Target, a KTSC domain-containing protein from Sphingomonadales: MEPYRDWDNDSGVRAFEISEGQIDIQFKTGAVYRYTSSSVGSINFNQLVDLARAGEGLNSFINRVVRKLYSARLR

Starting antibody Fv: VH: QVKLVESGGGVVQPGRSLRLSCEASGFTNLKNGAHWVRQAPGKGLEWVAVILNDGSQIYYADSVKGRFTISRDNSKNTVFMQMDSLRAEDTAVYYCHRRRKIRGEIFSYWGQGTLVTVSS VL: DIQMTQSPSTLSASVGDRVTITCRASQSVSIFLAWYQQKAGKAPKLLIYKASNLASGVPSRFSGSGSETDFTLTISSLQPDDVATYYCQQYYSPSHTFGQGTKVEIK

Backbone model:
Amino acid sequence: MEPYRDWDNDSGVRAFEISEGQIDIQFKTGAVYRYTSSSVGSINFNQLVDLARAGEGLNSFINRVVRKLYSARLR
Amino acid sequence: QVKLVESGGGVVQPGRSLRLSCEASGFTNLKNGAHWVRQAPGKGLEWVAVILNDGSQIYYADSVKGRFTISRDNSKNTVFMQMDSLRAEDTAVYYCHRRRKIRGEIFSYWGQGTLVTVSS
Amino acid sequence: DIQMTQSPSTLSASVGDRVTITCRASQSVSIFLAWYQQKAGKAPKLLIYKASNLASGVPSRFSGSGSETDFTLTISSLQPDDVATYYCQQYYSPSHTFGQGTKVEIK
């Protein structure tokens, strides 16, 4: 997984892994959640990818918009 | 009240080294990202480097990779930049830059800058 | 690295004029664009972050718009205090590149 930059040092996200139509997000708790374009919709998926790459706002977006829309909990 | 103070600038010959320091006071989040940004005389701003968190994530501009090393000492709330193999094009005012989020608002803090002059 | 190109390089306008500065990225930076103001002999000051969010303490005559590759800073009514050089900066990639700057002057 690639480390989440967390420019503001205020996020519960540790790392992420992007692949075609999929993003896996590791939290500082150790939990890993999978989000897919089909599980969150394409607009929300693109936003997850952009925020993960930018290192800012990812945890807040997850909690506000896609909180329960993960396709799987991997850990 | 947040305050950033740069030090360590001076006049050196090409190929020599300098170490810059940036001491912060008034920050409550010691792991905030800290940036170096430089400005050559009469020129624009150029981002140089950043160190994030406890020093686990570091990024450099291509122009300084392999020559500059950023580091931090969180116990002193101080960020350093070791500048080796200095070149004439490294001549600039070097700014320390940090930001802080308070109640959802972004505050950007800059030091006064320290001048580095690299000339024969 | 993502290149940021500002236009114009220099702008001269009268007090009260609407001023527009543009910034174009060589590839998409989403909304992760900031605008800075720098007065002579001073450190830069943040005006806008996330393309359109006004930073704390910045007058409401400043606004930002755009996304992806094309961004605009607007001063709705130019004031003497706005004489400065303005820089855009992308922070989407780890290399936080700046535009070359736009110098704003009063006629």
């Amino acid at each position: 997984m690639e480390p989440y930059r967390d420019w503001d040092n205020d996020s519960g996200v540790r790392a992420f892994e992007i692949s075609e139509g999929q993003i896996d997000i590791q939290f500082k708790t150790g939990a890993v959640y999978r989000y897919t374009s089909s599980s969150v919709g394409s607009i929300n998926f693109n936003q997850l990818v952009d925020l993960a790459r930018a290192g800012e706002g990812l945890n807040s977006f997850i909690n506000r918009v896609v909180r329960k829309l993960y396709s799987a909990r991997l850990r | 009240q947040v305050k950033l103070v740069e030090s360590g600038g001076g006049v050196v010959q090409p190929g020599r080294s300098l170490r810059l320091s940036c001491e912060a006071s008034g920050f409550t989040n010691l792991k905030n990202g800290a940036h170096w940004v430089r400005q050559a005389p009469g020129k624009g701003l150029e981002w140089v480097a950043v160190i994030l968190n406890d020093g686990s994530q570091i990024y450099y501009a291509d122009s300084v990779k392999g020559r500059f090393t950023i580091s931090r000492d969180n116990s002193k709330n101080t960020v350093f930049m070791q500048m080796d193999s200095l070149r004439a094009e490294d001549t600039a005012v070097y700014y320390c830059h940090r930001r802080r989020k308070i109640r959802g608002e972004i505050f950007s803090y800059w030091g006064q800058g320290t001048l580095v002059t690299v000339s024969s | 690295d993502i290149q940021m190109t500002q236009s114009p390089s220099t702008l001269s306008a009268s007090v009260g004029d609407r001023v527009t500065i543009t910034c174009r990225a060589s590839q998409s930076v989403s909304i992760f664009l900031a605008w800075y103001q720098q007065k002579a002999g001073k450190a830069p000051k943040l005006l806008i972050y996330k393309a359109s969010n006004l930073a704390s303490g910045v007058p409401s005559r400043f606004s930002g718009s755009g996304s992806e590759t094309d961004f605009t800073l607007t001063i709705s009514s130019l004031q003497p205090d706005d004489v400065a050089t303005y820089y855009c900066q992308q922070y989407y990639s780890p290399s936080h590149t700046f535009g070359q700057g736009t110098k704003v002057e009063i006629k």

The site comprised target loop residues E2, P3, Y4, R5, W7, D8, N9, D10 and E56, and helical residues Q47, D50, L51, R53 and A54. In the starting design, VH mainly engaged the N-terminal loop, while VL covered the helical patch and reached R5 and W7. Residues are numbered sequentially along each chain. All structures and binding changes described here were computational predictions, not experimental observations.

The baseline was the best design at each stage, and each variant was made from it and compared with it.

## Variant 1: VH 57 and 99, VL 94

With VH Q57→Y, VH R99→N and VL P94→W, predicted affinity decreased. No reliable pose emerged, so the new contacts were unknown. In the baseline, VH Q57 hydrogen-bonded to the target Y4 backbone, VL P94 lay against target R5, and VH R99 formed salt bridges with target D8 and E56. Losing that positive charge was one plausible cause, although the edits were not separated.

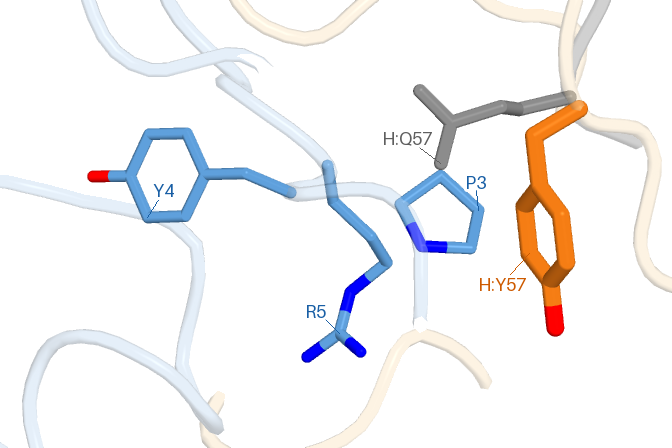
VH Q57→Y laid onto the baseline pose near target P3, Y4 and R5, with the old side chain gray, the new one orange and target residues blue. In every panel, a dashed line is a polar contact in that particular model; some don't hold up in repeat predictions, and the text doesn't count them.

## Variant 2: VH 33 and 101, VL 94

The combination of VH G33→V, VH K101→G and VL P94→E ranked worse and could not be placed with confidence. VH K101 had paired with target D8 and D10, which glycine cannot do, and VL E94 added negative charge facing an acidic site. Valine also added bulk where VH G33 had only grazed target W7. Any of these could have contributed.

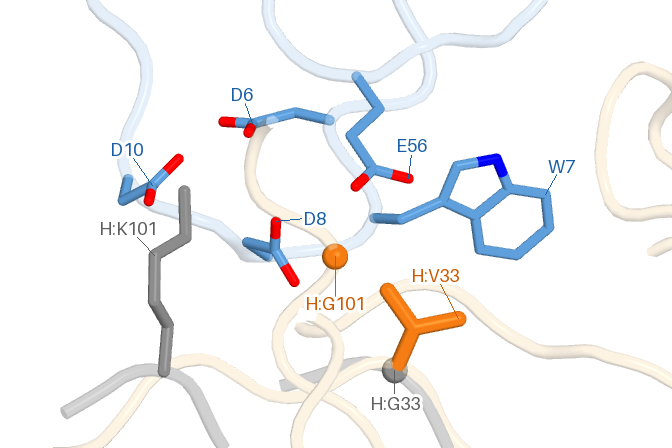
VH K101→G and G33→V laid onto the baseline pose near target W7, D8 and D10.

## Variant 3: VH 52

VH L52→F was predicted to bind more weakly. The leucine in CDR-H2 had rested against target R5 and W7. The variant gave no dependable pose, but a rigid aromatic ring may have been too large for that space.

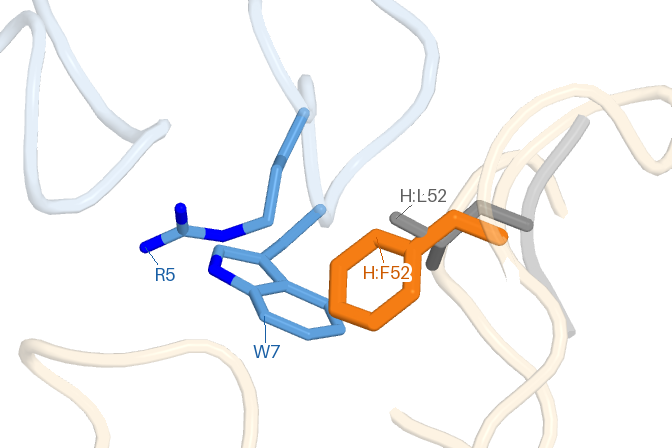
VH L52→F laid onto the baseline pose beside target R5 and W7.

## Variant 4: VH 99 and 101

Predicted affinity decreased with VH R99→S and K101→R, and the binding pose was uncertain. These CDR-H3 residues had formed salt bridges with target D8, D10 and E56. Arginine preserved the charge at VH 101, whereas serine removed it at VH 99, making the latter the likelier cause. The starting design remained the baseline.

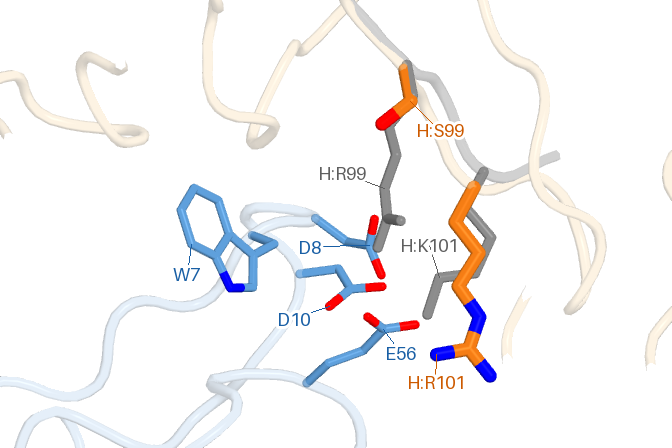
VH K101→R and R99→S laid onto the baseline pose near target D8, D10 and E56.

## Variant 5: VL 30 and 92

VL S30→N with VL Y92→F ranked better and became the baseline. Serine had hydrogen-bonded to target D50, and the longer asparagine reached both D50 and Q47. VL F92 stayed against target D50 and A54 but lacked the tyrosine's hydrogen bonds and its contact with R53. VH H35 and Q57 also lost target contacts. The added bond to Q47 may have helped offset these losses.

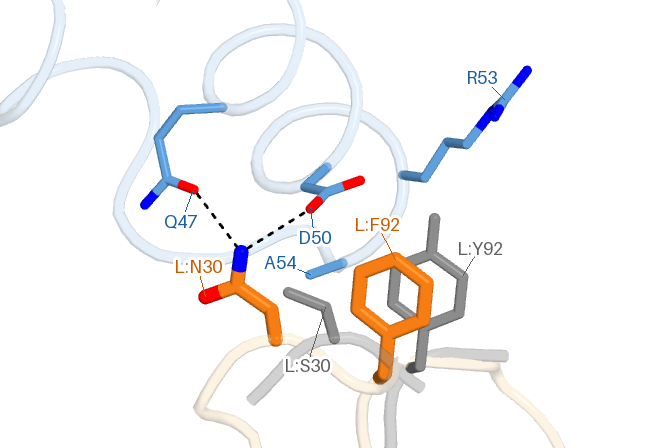
VL Y92→F and S30→N beside target Q47, D50, R53 and A54.

## Variant 6: VH 29, VL 94 and 96

Predicted affinity increased with VH N29→S, VL P94→K and VL H96→I, and all three were carried forward. VL K94 preserved the contact with target R5 and added a salt bridge to target E2, a plausible source of the gain. VL I96 largely gave up the histidine's contact with target W7, while VH H35 regained its own. VH N53 newly engaged target D6 and N9. Neither residue at VH 29 made a stable target contact.

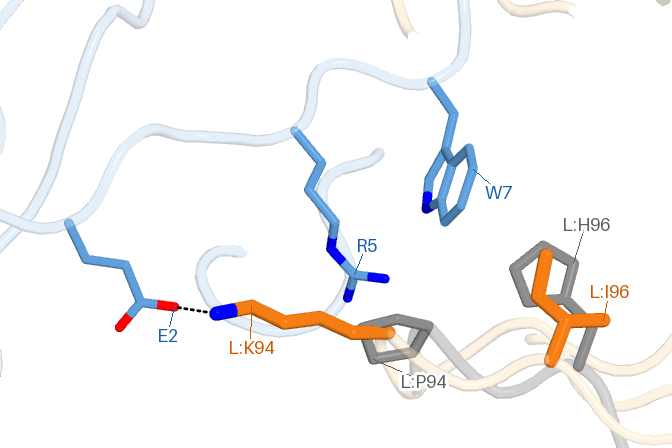
VL P94→K and H96→I near target E2, R5 and W7.

## Variant 7: VH 32 and 59

VH N32→D together with VH Y59→P was predicted to bind much more weakly. VH N32 had hydrogen-bonded to the target D8 backbone, whereas aspartate only brushed N9 and brought negative charge toward an acidic loop. Proline lost the tyrosine's contact with target R5 and may have distorted CDR-H2. Consistent with this, VH L52 and N53 lost their contacts with target W7, D6 and N9, although a few others appeared elsewhere.

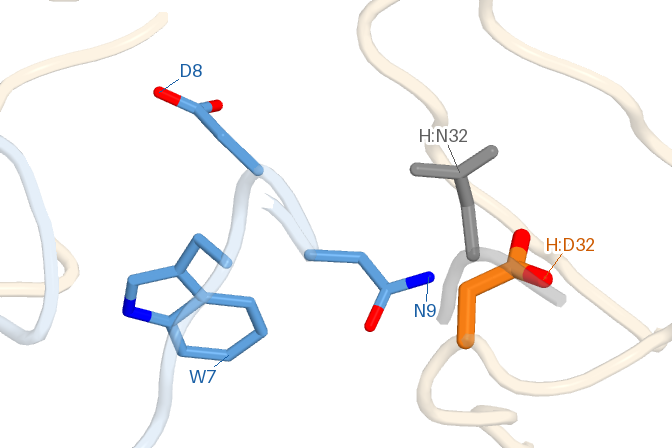
VH N32→D near target W7, D8 and N9.

## Variant 8: VL 91

The single edit VL Y91→T ranked better and was adopted. The tyrosine had made only marginal contact with target W7, A54 and E56, and threonine was similarly peripheral to R5, W7 and A54. The contacts therefore did not explain the gain.

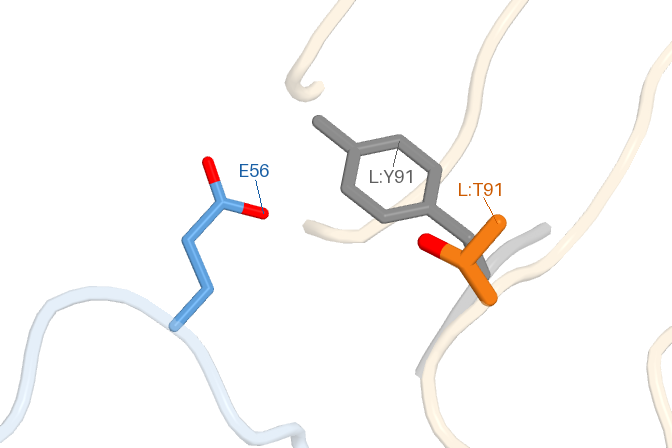
VL Y91→T near target E56.

## Variant 9: VH 34, VL 93

VH A34→S with VL S93→D left predicted affinity about the same, and neither edit was kept at this stage. VH 34 had no consistent target contact before or after. VL 93 hydrogen-bonded to target R5 through its own backbone, which aspartate could do as well as serine. VH H35 lost its contact with target W7 without an evident net cost.

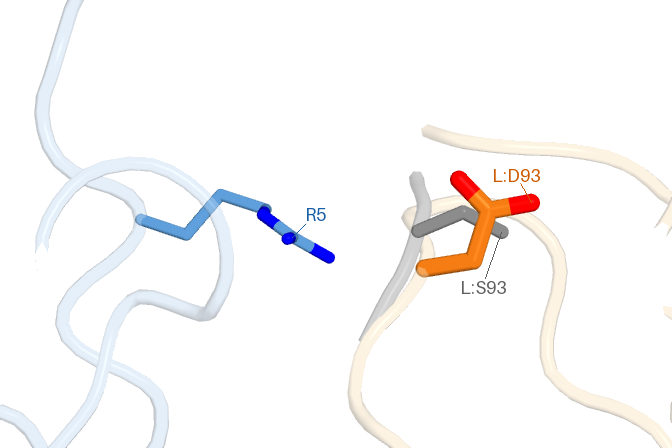
VL S93→D beside target R5.

## Variant 10: VH 30, 33 and 52

The variant carrying VH L30→N, G33→A and L52→I was predicted to bind more tightly and became the baseline. Unlike the glycine, VH A33 lay against target W7 and formed a backbone-to-backbone hydrogen bond with it. VH I52 kept the W7 contact while losing R5, and VH 30 remained without a stable contact. VH Y59 also met W7, and VH K101 gained a salt bridge to target E56. A closer fit around the tryptophan was a plausible explanation, though no edit could be credited alone.

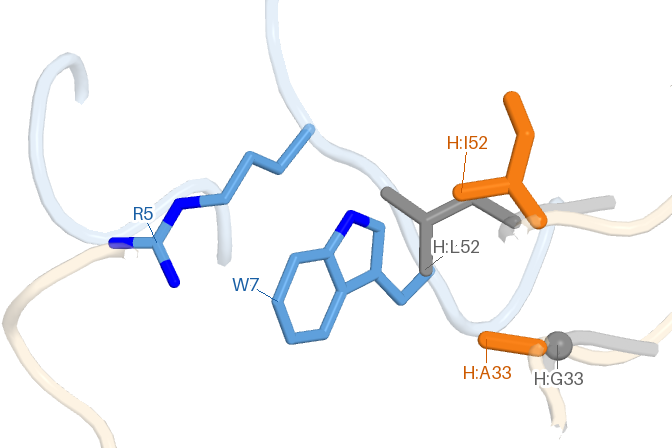
VH L52→I and G33→A beside target R5 and W7.

## Variant 11: VH 33 and 52, VL 32

With VH A33→Q, VH I52→S and VL F32→N, predicted affinity decreased sharply, and no credible pose was obtained. All three edits put polar side chains at sites of nonpolar contact: VH A33 and I52 had bordered target W7, and VL F32 had covered target L51, A54 and E56. Both patches may have been disrupted.

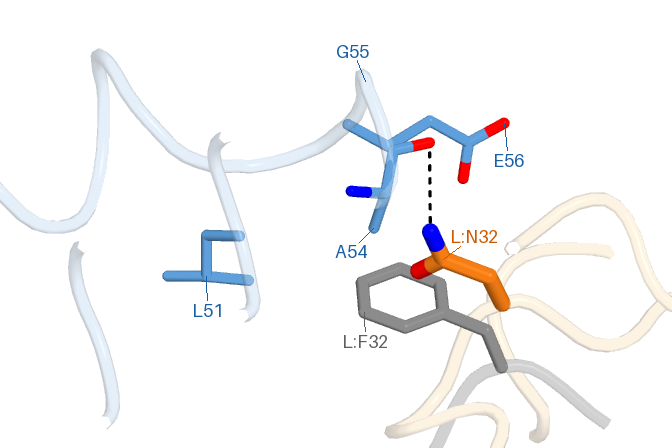
VL F32→N near target L51, A54 and E56.

## Variant 12: VH 34 and 53

VH A34→S paired with VH N53→Y ranked better, and both edits entered the baseline. VH N53 had by then only a faint contact with target N9, and neither new residue touched the target consistently. The salt bridge between VH K101 and target E56 was lost, so the contacts offered no explanation. A34→S had been part of the neutral variant 9, which hinted at a role for the tyrosine without establishing it.

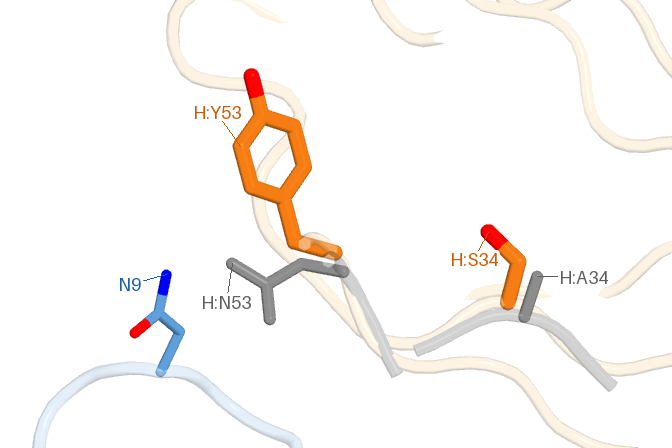
VH N53→Y and A34→S near target N9.

## Variant 13: VL 92

The reversion VL F92→Y was predicted to bind more weakly. Both residues lay against target D50 and A54 and made a backbone hydrogen bond to R5. Tyrosine added a hydrogen bond to D50, and a close approach between VL E68 and D50, both negative, disappeared. These apparently favorable changes did not account for the result. One possibility was that burying the hydroxyl cost more than its bond returned.

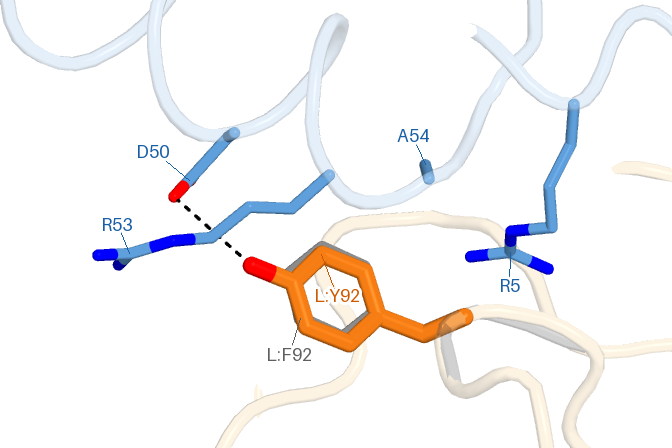
VL F92→Y beside target R5, D50, R53 and A54.

## Variant 14: VL 92, 93 and 94

Combining VL F92→Y, S93→D and K94→E gave a variant that ranked much worse. VL Y92 again bonded to target D50 but lost contact with A54, and VL D93 lost the backbone bond to R5. The charge reversal at VL 94 removed the salt bridge to target E2 and most of the R5 contact. VH contacts also rearranged, with H35 leaving target W7 and Q57 losing its hydrogen bonds to R5 and W7. The larger decline than with F92→Y alone suggested that the acidic pair was poorly suited here.

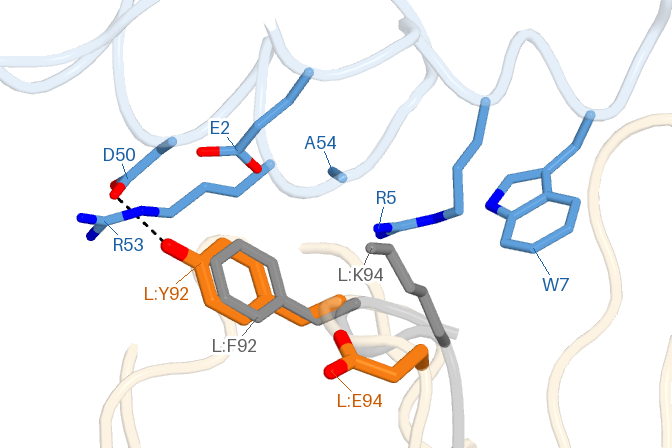
VL F92→Y and K94→E near target E2, R5, D50 and A54.

## Variant 15: VH 59

Predicted affinity decreased substantially with VH Y59→W. The tyrosine had been in contact with target W7, whereas the tryptophan lay against R5 instead. The larger ring probably could not take the same place beside W7. Together with variant 7, this suggested a need for an aromatic side chain of about tyrosine's size.

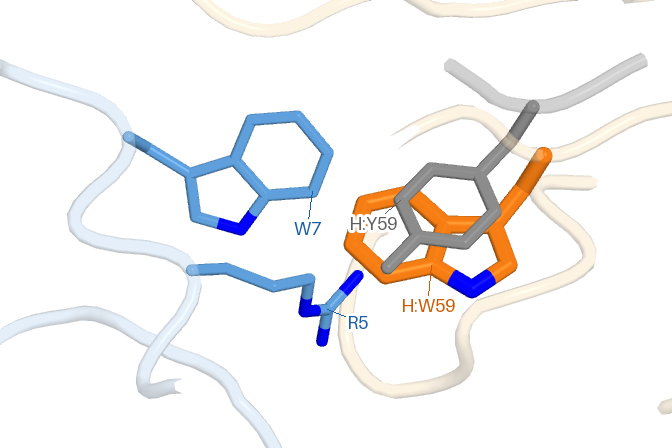
VH Y59→W beside target R5 and W7.

## Variant 16: VL 92

VL F92→N ranked far worse. Asparagine kept the backbone bond to target R5 but lost the ring's contacts with D50 and A54. Hydrogen bonds from VL N30 to target D50 and from the VL T91 backbone to R5 also disappeared. New contacts, including a salt bridge from VL K50 to target E56, evidently did not compensate. With variant 13, this pointed to a preference for a nonpolar ring at VL 92.

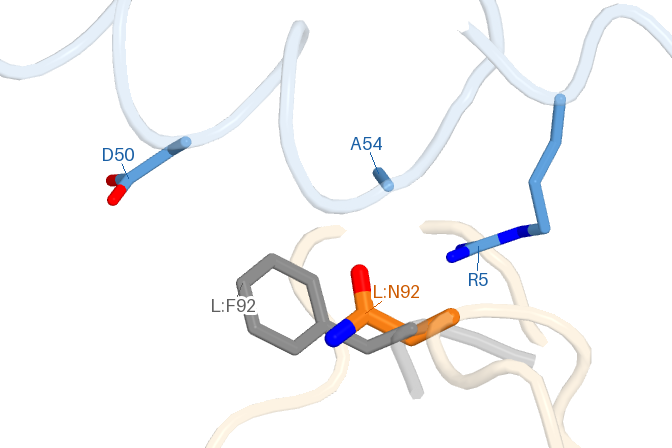
VL F92→N near target R5, D50 and A54.

## Final design and target preferences

The best design was variant 12: VH: QVKLVESGGGVVQPGRSLRLSCEASGFTSNKNASHWVRQAPGKGLEWVAVIIYDGSQIYYADSVKGRFTISRDNSKNTVFMQMDSLRAEDTAVYYCHRRRKIRGEIFSYWGQGTLVTVSS VL: DIQMTQSPSTLSASVGDRVTITCRASQSVNIFLAWYQQKAGKAPKLLIYKASNLASGVPSRFSGSGSETDFTLTISSLQPDDVATYYCQQTFSKSITFGQGTKVEIK

It carried VH N29→S, L30→N, G33→A, A34→S, L52→I and N53→Y, with VL S30→N, Y91→T, Y92→F, P94→K and H96→I. It ranked far better than the starting design, and its interface was modelled with confidence.

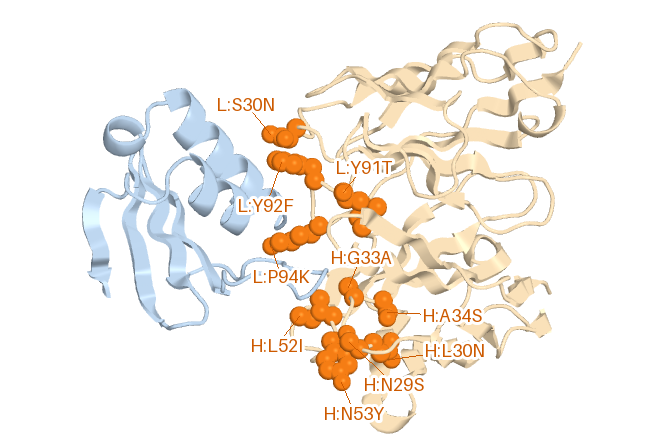
The whole final complex, with the target pale blue, the binder pale orange and side chains that differ from the start as orange spheres.

The predictions favored a close-fitting enclosure for target W7, built from VH A33, H35, V50, I52 and Y59. A small residue at VH 33, a branched aliphatic at VH 52 and tyrosine at VH 59 suited it best. Backbone hydrogen bonds further held the loop, joining VH 31 to 33 with target W7 to N9, and VL 91 to 93 with target R5. The VH Q57 side chain bonded to the target backbone at Y4 and R5.

The acidic residues were best met by positive charge: VH R99 for target D8 and E56, VH K101 for D8 and D10, and VL K94 for E2. On the helical side, the favored designs had phenylalanines at VL 32 and 92 over target L51, A54 and D50, with VL N30 hydrogen-bonding to Q47 and D50.

The predictions argued against larger rings at VH 52 or 59 and against polar replacements for VL F92, even one that added a hydrogen bond. Removing CDR-H3 positive charge or placing acids at VH 32 or VL 94 also appeared unfavorable, although those edits were tested only in combination with others.